Interviewer: This site mixes opposite charges, greasy side chains and exposed backbone. How does an antibody satisfy them all? The target is a mannose-6-phosphate isomerase type II C-terminal domain-containing protein from Actinomycetota.

Target: MIVDKPWGKVVTYALNQPSSVRVITVEPEQETSVHFHRLRDEMWVVLDAGLTITIGNRVVEAAPGDEFMVSSETAHRITNHGEGRGRVLEIAYGYTTEDDSQRLQDDYGRPLESDW

Starting antibody: VH: DVQLQESGPSLVKPSQTLSLTCSVTGDFIIFTLWSWIRKFPGNRLEYMGYVFSEENTHYNPSLKSRISITRDTSKNQYYLDLNSVTTEDTATYYCANTGGRYWGQGTLVTVSA VL: DIVLTQSPATLSVTPGNSVSLSCRASQSVGNVLHWYQQKSHESPRLLIKYASMLMSGIPSRFRGRGRGTRFRLSINSVETEDFGMYFCQQILSGSDTFGGGTKLEIK

Structure prediction before any mutation:
Amino acid sequence: MIVDKPWGKVVTYALNQPSSVRVITVEPEQETSVHFHRLRDEMWVVLDAGLTITIGNRVVEAAPGDEFMVSSETAHRITNHGEGRGRVLEIAYGYTTEDDSQRLQDDYGRPLESDW
Amino acid sequence: DVQLQESGPSLVKPSQTLSLTCSVTGDFIIFTLWSWIRKFPGNRLEYMGYVFSEENTHYNPSLKSRISITRDTSKNQYYLDLNSVTTEDTATYYCANTGGRYWGQGTLVTVSA
Amino acid sequence: DIVLTQSPATLSVTPGNSVSLSCRASQSVGNVLHWYQQKSHESPRLLIKYASMLMSGIPSRFRGRGRGTRFRLSINSVETEDFGMYFCQQILSGSDTFGGGTKLEIK
Repeated sequence: MIVDKPWGKVVTYALNQPSSVRVITVEPEQETSVHFHRLRDEMWVVLDAGLTITIGNRVVEAAPGDEFMVSSETAHRITNHGEGRGRVLEIAYGYTTEDDSQRLQDDYGRPLESDW
Repeated sequence: DVQLQESGPSLVKPSQTLSLTCSVTGDFIIFTLWSWIRKFPGNRLEYMGYVFSEENTHYNPSLKSRISITRDTSKNQYYLDLNSVTTEDTATYYCANTGGRYWGQGTLVTVSA
Repeated sequence: DIVLTQSPATLSVTPGNSVSLSCRASQSVGNVLHWYQQKSHESPRLLIKYASMLMSGIPSRFRGRGRGTRFRLSINSVETEDFGMYFCQQILSGSDTFGGGTKLEIK
């Protein structure tokens, strides 16, 4: 929710509701698995340049400040093509657990189950 | 906008297989989970299961081994097969994305001799 | 299996009044409980995810609360378009289940 003020604005991502808040850091030339989760939706706020955001069939070269809603059960990935570490602020609604993630594709040879 | 449409027979005989198709437009099915839900006479809803791929499916244990949910990404469709039906399988069948935001209009299937 | 018990089975209300619908789980589902509305001859409509997250396009008179085993859906100042069936759903268990529903009808 966005509230305009004479001096700027306030963006509220969660108001008096349970949520999990994490920062995801992706090293240069690295990427998360392609994965999905059933028990949560996520809001992503991009903090650094150089990130490609993949959500379903959307592939976006993201800029700092860009926002993305990741619906539960939609496949997604973050890729860093930049020179520095790329960060995304993740605000999760629902229940965050590593057992909920289903890995579909992975660069690191890990089993296609659990974490991302 | 995403739209879902159920299709298939409205009448099935006991012991036969009920086969339904969900056609999806406005998005590609390959990237999300897709579900079947049914509503019995008397307004009881039952979650039947979902599919992402052949390797990533989930079925309600109450339907035992008689359910199969599959997809065809080239046609952008997914399917329900329910084997060995009885009159207790008479219901309105819905397809939906698993998150519950998009639903088909529902199709009534009657199981009767 | 987790059993969801909704009460009351039927709730009669005059438009303009407020109501509260109950959903009780046989064991904790945390916050992973959703609410649906279904009007006659229509498909279910998702109102609320995760106990309290109002879906886009749903009027703010709808409000969800609860955690664990006890959940409520509130409708402030009921409007004529709000009449119909309301279902809760839990998705924490792999056997995903719905409550038996509450019929909201005009008094």

Designer: Numbering is sequential along each chain, with H: for heavy, L: for light and no prefix for the target. All structures and outcomes here are computed, and real binding may differ.

Interviewer: The first candidate has H:F31M beside G56 and N57, H:F52W against F36 and L104, and L:N31H at the G94 backbone. Is binding predicted to be favoured or disfavoured?

Designer: Disfavoured. Methionine and histidine preserve the old contacts, but tryptophan trades F36 for A75, and H:L33 loses R38. The larger ring may fit less well.

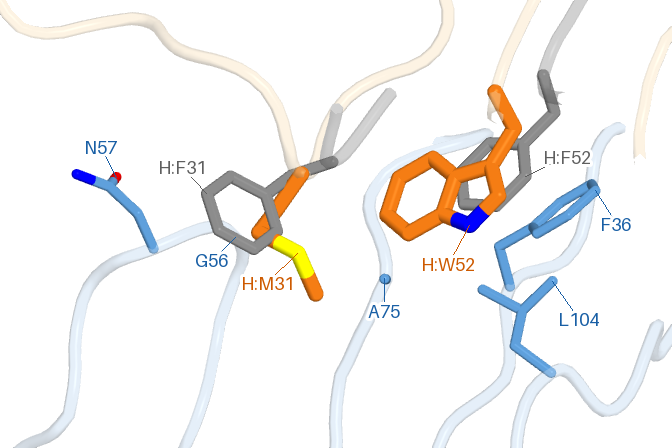
H:F31M and H:F52W with F36, N57 and L104; old side chains are gray, new ones orange and target residues blue. In every panel, a dashed line is a polar contact in that particular model; only those that persist from model to model count as bonds in the text.

Interviewer: Take H:Y50W by R38, H:G99D where the backbone bonds to E73, and L:Y50F. That light-chain tyrosine lies against L39, R40, D41, Y93 and G94, hydrogen-bonding to R40 and D41. Are these tolerated?

Designer: No, predicted affinity drops. Despite added contacts with F36 and Y95, phenylalanine lacks the hydroxyl for those bonds, and aspartate probably repels E73.

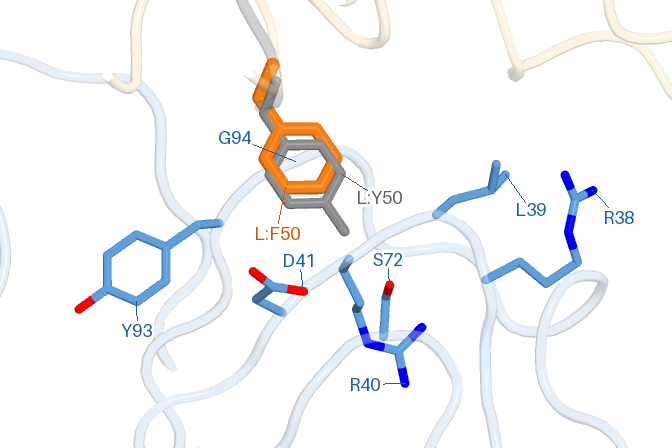
L:Y50F with R40, D41 and Y93.

Interviewer: What is expected from H:F28L by N57, H:T32I by T74, and L:Y50R by D41?

Designer: Probably much weaker binding, with no reliable pose. Arginine could pair with D41 in principle, but may be a poor substitute for a flat ring.

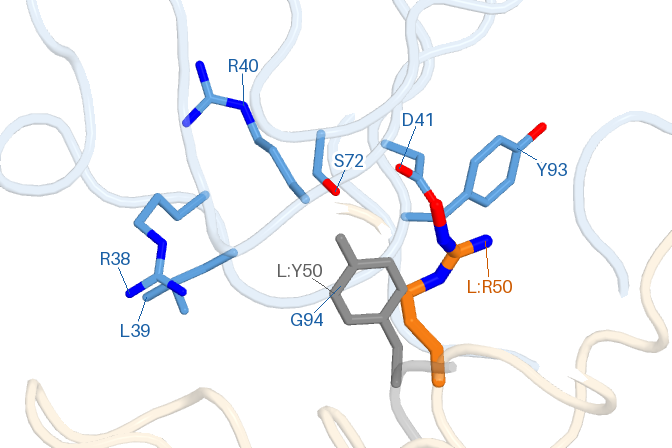
L:Y50R with R40, D41 and Y93.

Interviewer: H:L33 touches F36, R38 and E73, while H:Y50 and L:I91 meet R38. Do H:L33W, H:Y50F and L:I91D improve on the running best?

Designer: No, they are a large predicted step backward, and the docking is uncertain. Tryptophan may crowd the site, while aspartate gives up the greasy surface L:I91 offers L39.

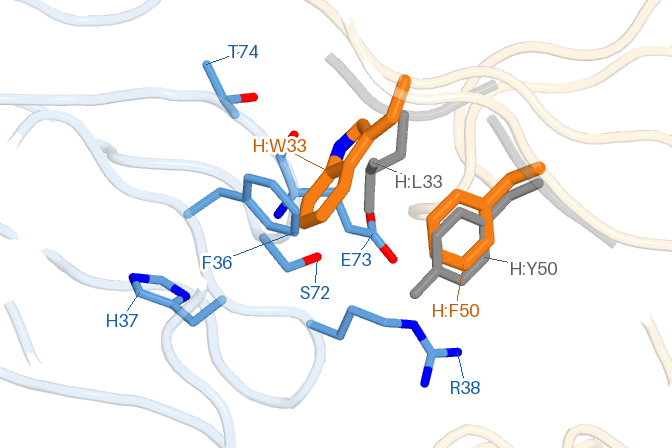
H:L33W and H:Y50F, overlaid on the earlier pose, with F36, R38 and E73.

Interviewer: How about H:T32R at T74, L:V32I at the edge of L39 and Y95, and L:Y50A at D41?

Designer: They strongly disfavour predicted binding, leaving no trustworthy arrangement. Alanine removes both ring and hydroxyl, a plausible cause.

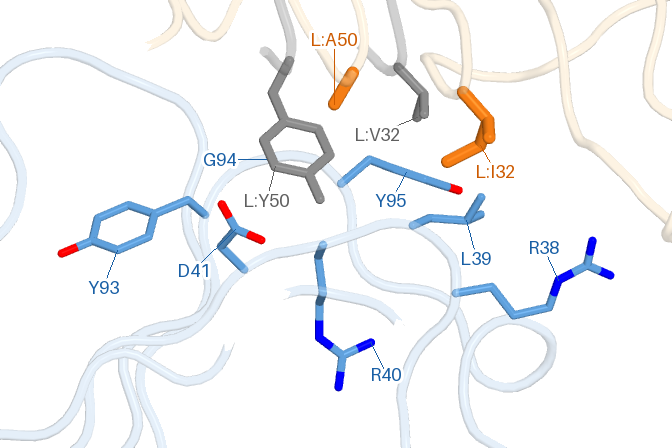
L:Y50A and L:V32I with L39, D41 and Y95.

Interviewer: H:D27 grazes N57, H:T98 rests against E73, and L:Y50 bonds to D41. Are H:D27G, H:T98I and L:Y50F tolerated?

Designer: No, predicted affinity falls sharply. The earlier L:Y50F candidate kept a pose and this one cannot be placed reliably, so the accompanying mutations probably matter too.

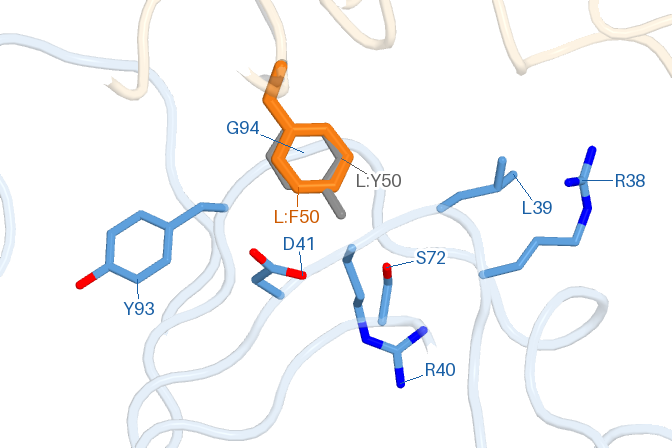
L:Y50F with R40, D41 and G94.

Interviewer: What is the outlook for H:L33D, H:F52Y and H:N56Q, all at positions touching F36?

Designer: Probably greatly diminished binding. No dependable complex emerges, though a new acid beside E73 is a reasonable suspect.

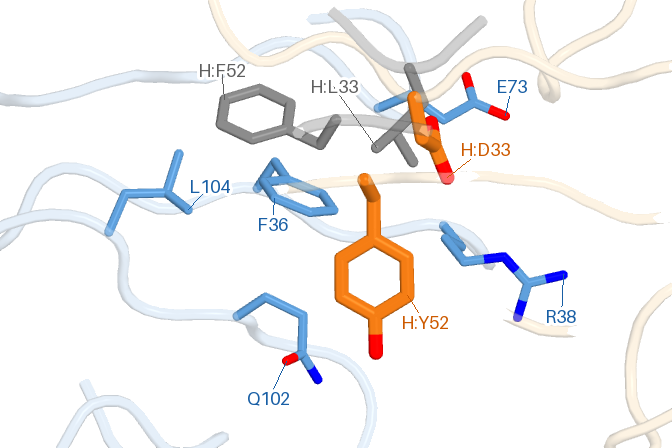
H:L33D and H:F52Y with F36, E73 and L104.

Interviewer: H:F31Y alters the ring at G56 and N57, while L:G30Y and L:G94K replace glycines without steady contacts. Is this an improvement?

Designer: Yes, a predicted improvement, and all three carry forward in the new running best. H:Y31 keeps the old contacts, L:Y30 reaches Y95, and L:K94 brushes R38. The L:L92 backbone also bonds to R38, although L:K49 loses its bond to S72. The broader interface may explain the gain.

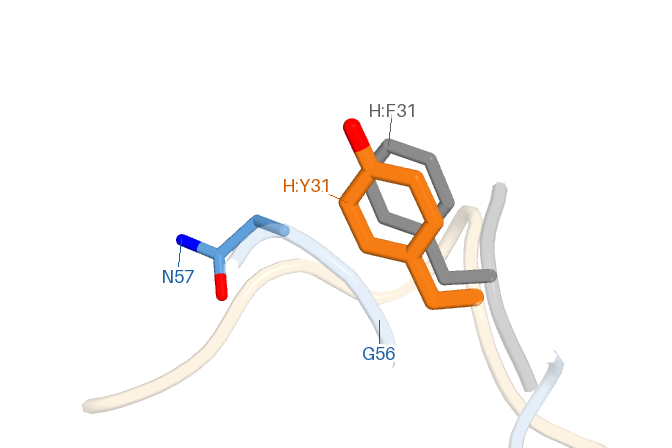
H:F31Y with G56 and N57.

Interviewer: From there, do H:L33N and H:T98R, both at E73, and L:N31H at G94 favour binding?

Designer: They disfavour it in the model. Asparagine hydrogen-bonds to E73, arginine forms a salt bridge with it, and histidine adds P18 and Y95. But the arginine also approaches R38, and repulsion may outweigh those gains.

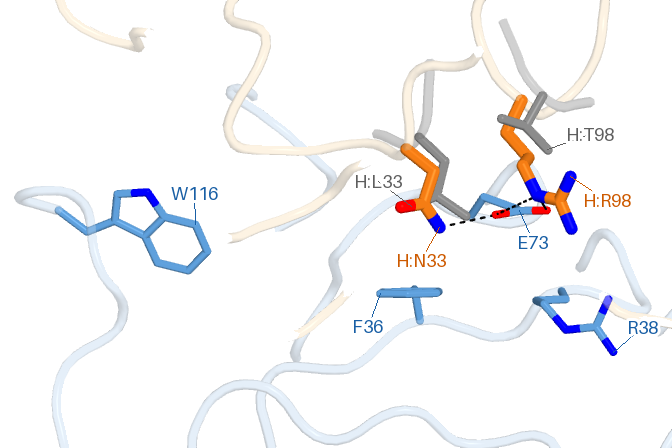
H:L33N and H:T98R with F36, R38 and E73.

Interviewer: H:Y50 now only skims R38, H:E55 touches S114, and L:S52 grazes Q17 and P18. Are H:Y50I, H:E55T and L:S52H tolerated?

Designer: Yes, with predicted affinity about unchanged, so the running best stays. Isoleucine and H:H58 pick up W116 while the S114 contact fades. These positions seem peripheral.

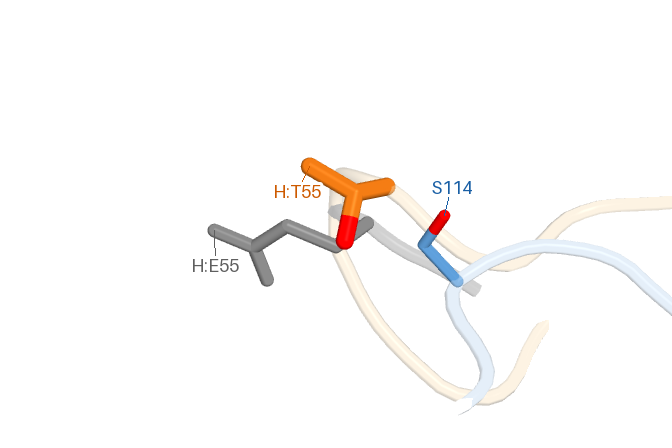
H:E55T with S114.

Interviewer: What is expected of H:G99E, L:N31A and L:Y50G, where the old residues bond to E73, G94 and D41 respectively?

Designer: Probably far weaker binding, without a convincing pose. Two hydrogen-bonding side chains vanish and an acid is added where E73 sat, so all three could contribute.

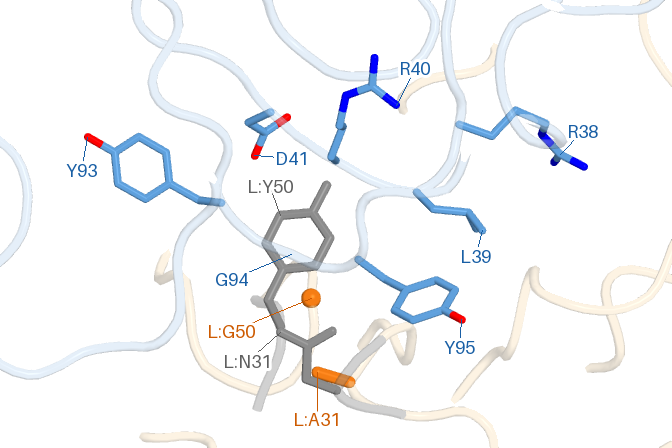
L:Y50G and L:N31A with D41, Y93 and G94.

Interviewer: Do H:E55R at S114, L:Y30N at Y95 and L:L92Y at R38 beat the running best?

Designer: No, they are predicted to be on par. Arginine pairs with D115, asparagine still touches Y95, and tyrosine meets L39 and Y95. However, L:Y92 lacks the backbone bond to R38 and L:I91 loses L39, so gains and losses may cancel.

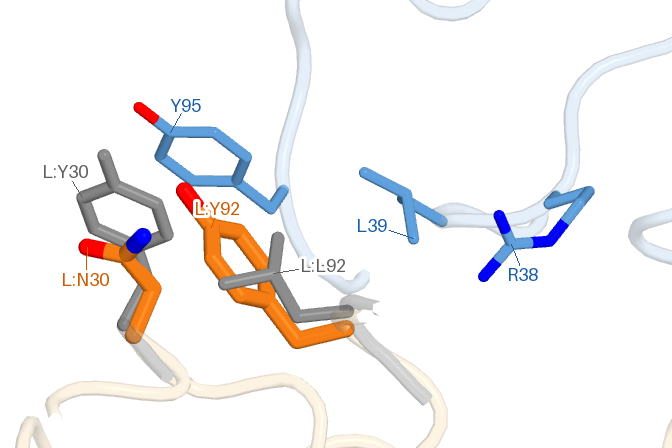
L:L92Y and L:Y30N with R38, L39 and Y95.

Interviewer: Consider H:T32K by E73 and T74, H:L33H by F36, R38 and E73, and L:Y50N at D41. Which way does binding go?

Designer: Sharply down, in the prediction. Lysine keeps only T74, histidine loses R38, and H:F52 loses F36. Asparagine retains just G94, suggesting that polarity cannot replace tyrosine's reach.

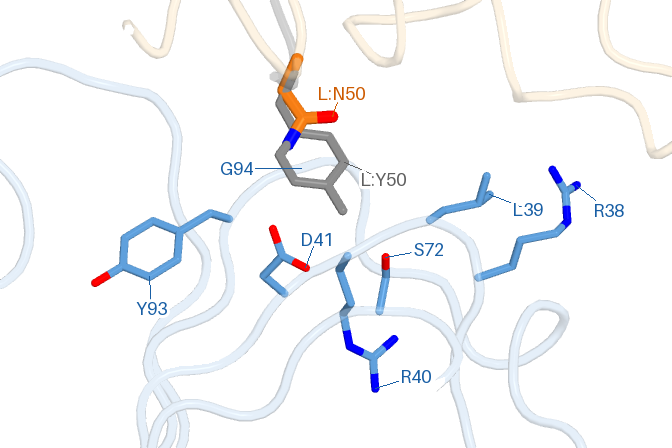
L:Y50N with D41, Y93 and G94.

Interviewer: Are H:G99A at E73, L:N31T at G94, and L:V32N against L39 and Y95 tolerated?

Designer: No, some predicted affinity is lost. Alanine keeps the E73 bond, and asparagine bonds to the L39 and Y95 backbones. Yet threonine loses G94, and L:I91 loses R38 and L39. The new polar bonds apparently do not compensate.

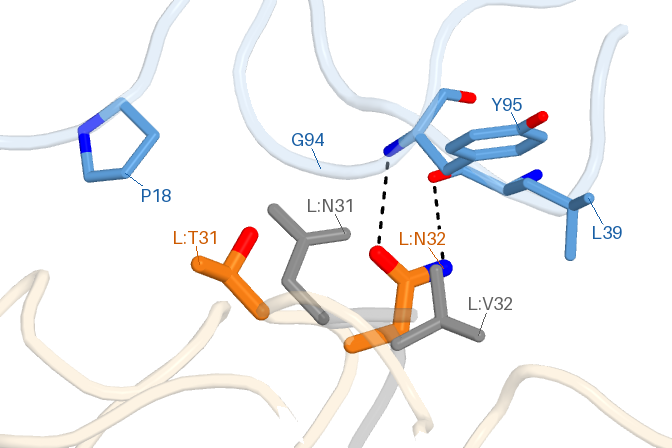
L:V32N and L:N31T with L39, G94 and Y95.

Interviewer: What should we expect from H:Y31H at G56 and N57, H:L33R at F36, R38 and E73, and L:L92Y at R38?

Designer: Probably diminished binding. Histidine bonds to N57 but loses the backbone pairing with A75, and tyrosine gains L39 as L:I91 loses it. Arginine again bridges to E73 while nearing R38, a likely cost.

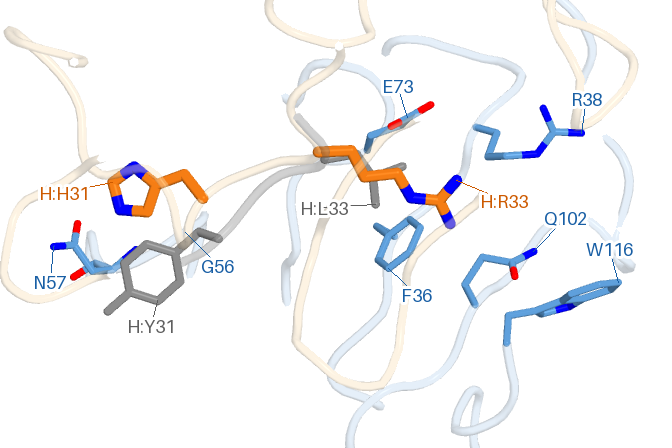
H:Y31H and H:L33R with R38, N57 and E73.

Interviewer: H:T57 has no steady contact, H:T98 leans on E73, and L:D96 now only brushes R38. Do H:T57I, H:T98S and L:D96K improve on the running best?

Designer: Yes, predicted binding improves, and all three are kept. Serine hydrogen-bonds to E73 and lysine forms a salt bridge with it, while isoleucine makes no steady contact. Satisfying E73 without evident repulsion from R38 probably helps, though no mutation is tested alone.

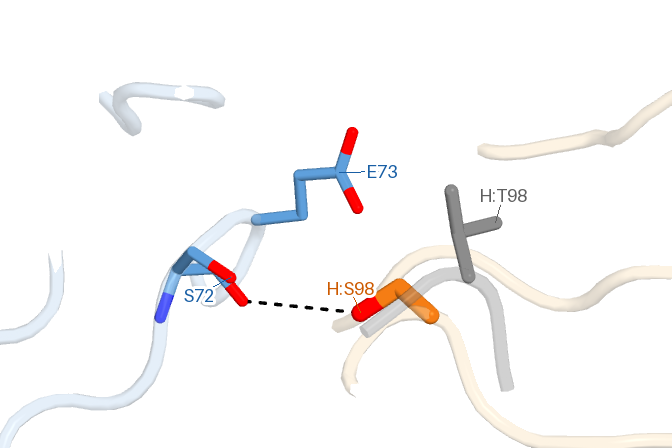
H:T98S with S72 and E73.

Interviewer: Which design is best overall?

Designer: That one, combining H:F31Y, H:T57I, H:T98S, L:G30Y, L:G94K and L:D96K. It is predicted to bind far better than the start, with moderate confidence in the interface.

Final antibody: VH: DVQLQESGPSLVKPSQTLSLTCSVTGDFIIYTLWSWIRKFPGNRLEYMGYVFSEENIHYNPSLKSRISITRDTSKNQYYLDLNSVTTEDTATYYCANSGGRYWGQGTLVTVSA VL: DIVLTQSPATLSVTPGNSVSLSCRASQSVYNVLHWYQQKSHESPRLLIKYASMLMSGIPSRFRGRGRGTRFRLSINSVETEDFGMYFCQQILSKSKTFGGGTKLEIK

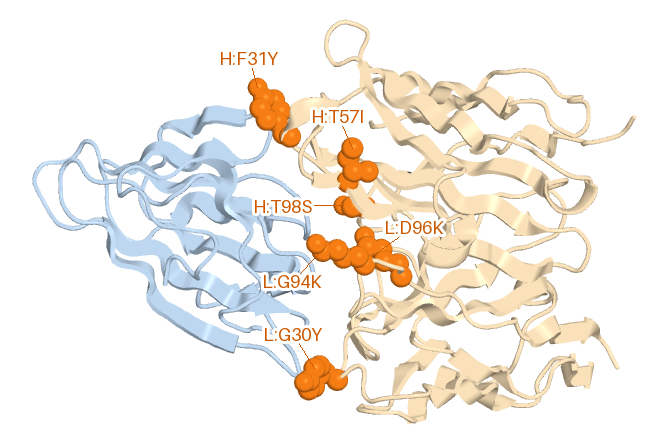
The final complex, with the target pale blue, the binder pale orange and side chains changed from the start as orange spheres.

Interviewer: So what does this target want?

Designer: The predictions favour tyrosine at L:50, its ring against L39, Y93 and G94 and its hydroxyl at D41, which also pairs with L:K49. They favour asparagine at L:31 for the G94 backbone, and nonpolar L:V32 and L:I91 against L39. Aromatic rings suit H:28 and H:31 by N57, H:52 by F36 and L104, and possibly L:30 by Y95. Around E73, they favour leucine at H:33, a small hydroxyl at H:98 and lysine at L:96.

They argue against replacing L:Y50, putting acids near E73, or placing arginine at H:33 or H:98, close to R38. Since mutations always come in groups, each preference remains an inference.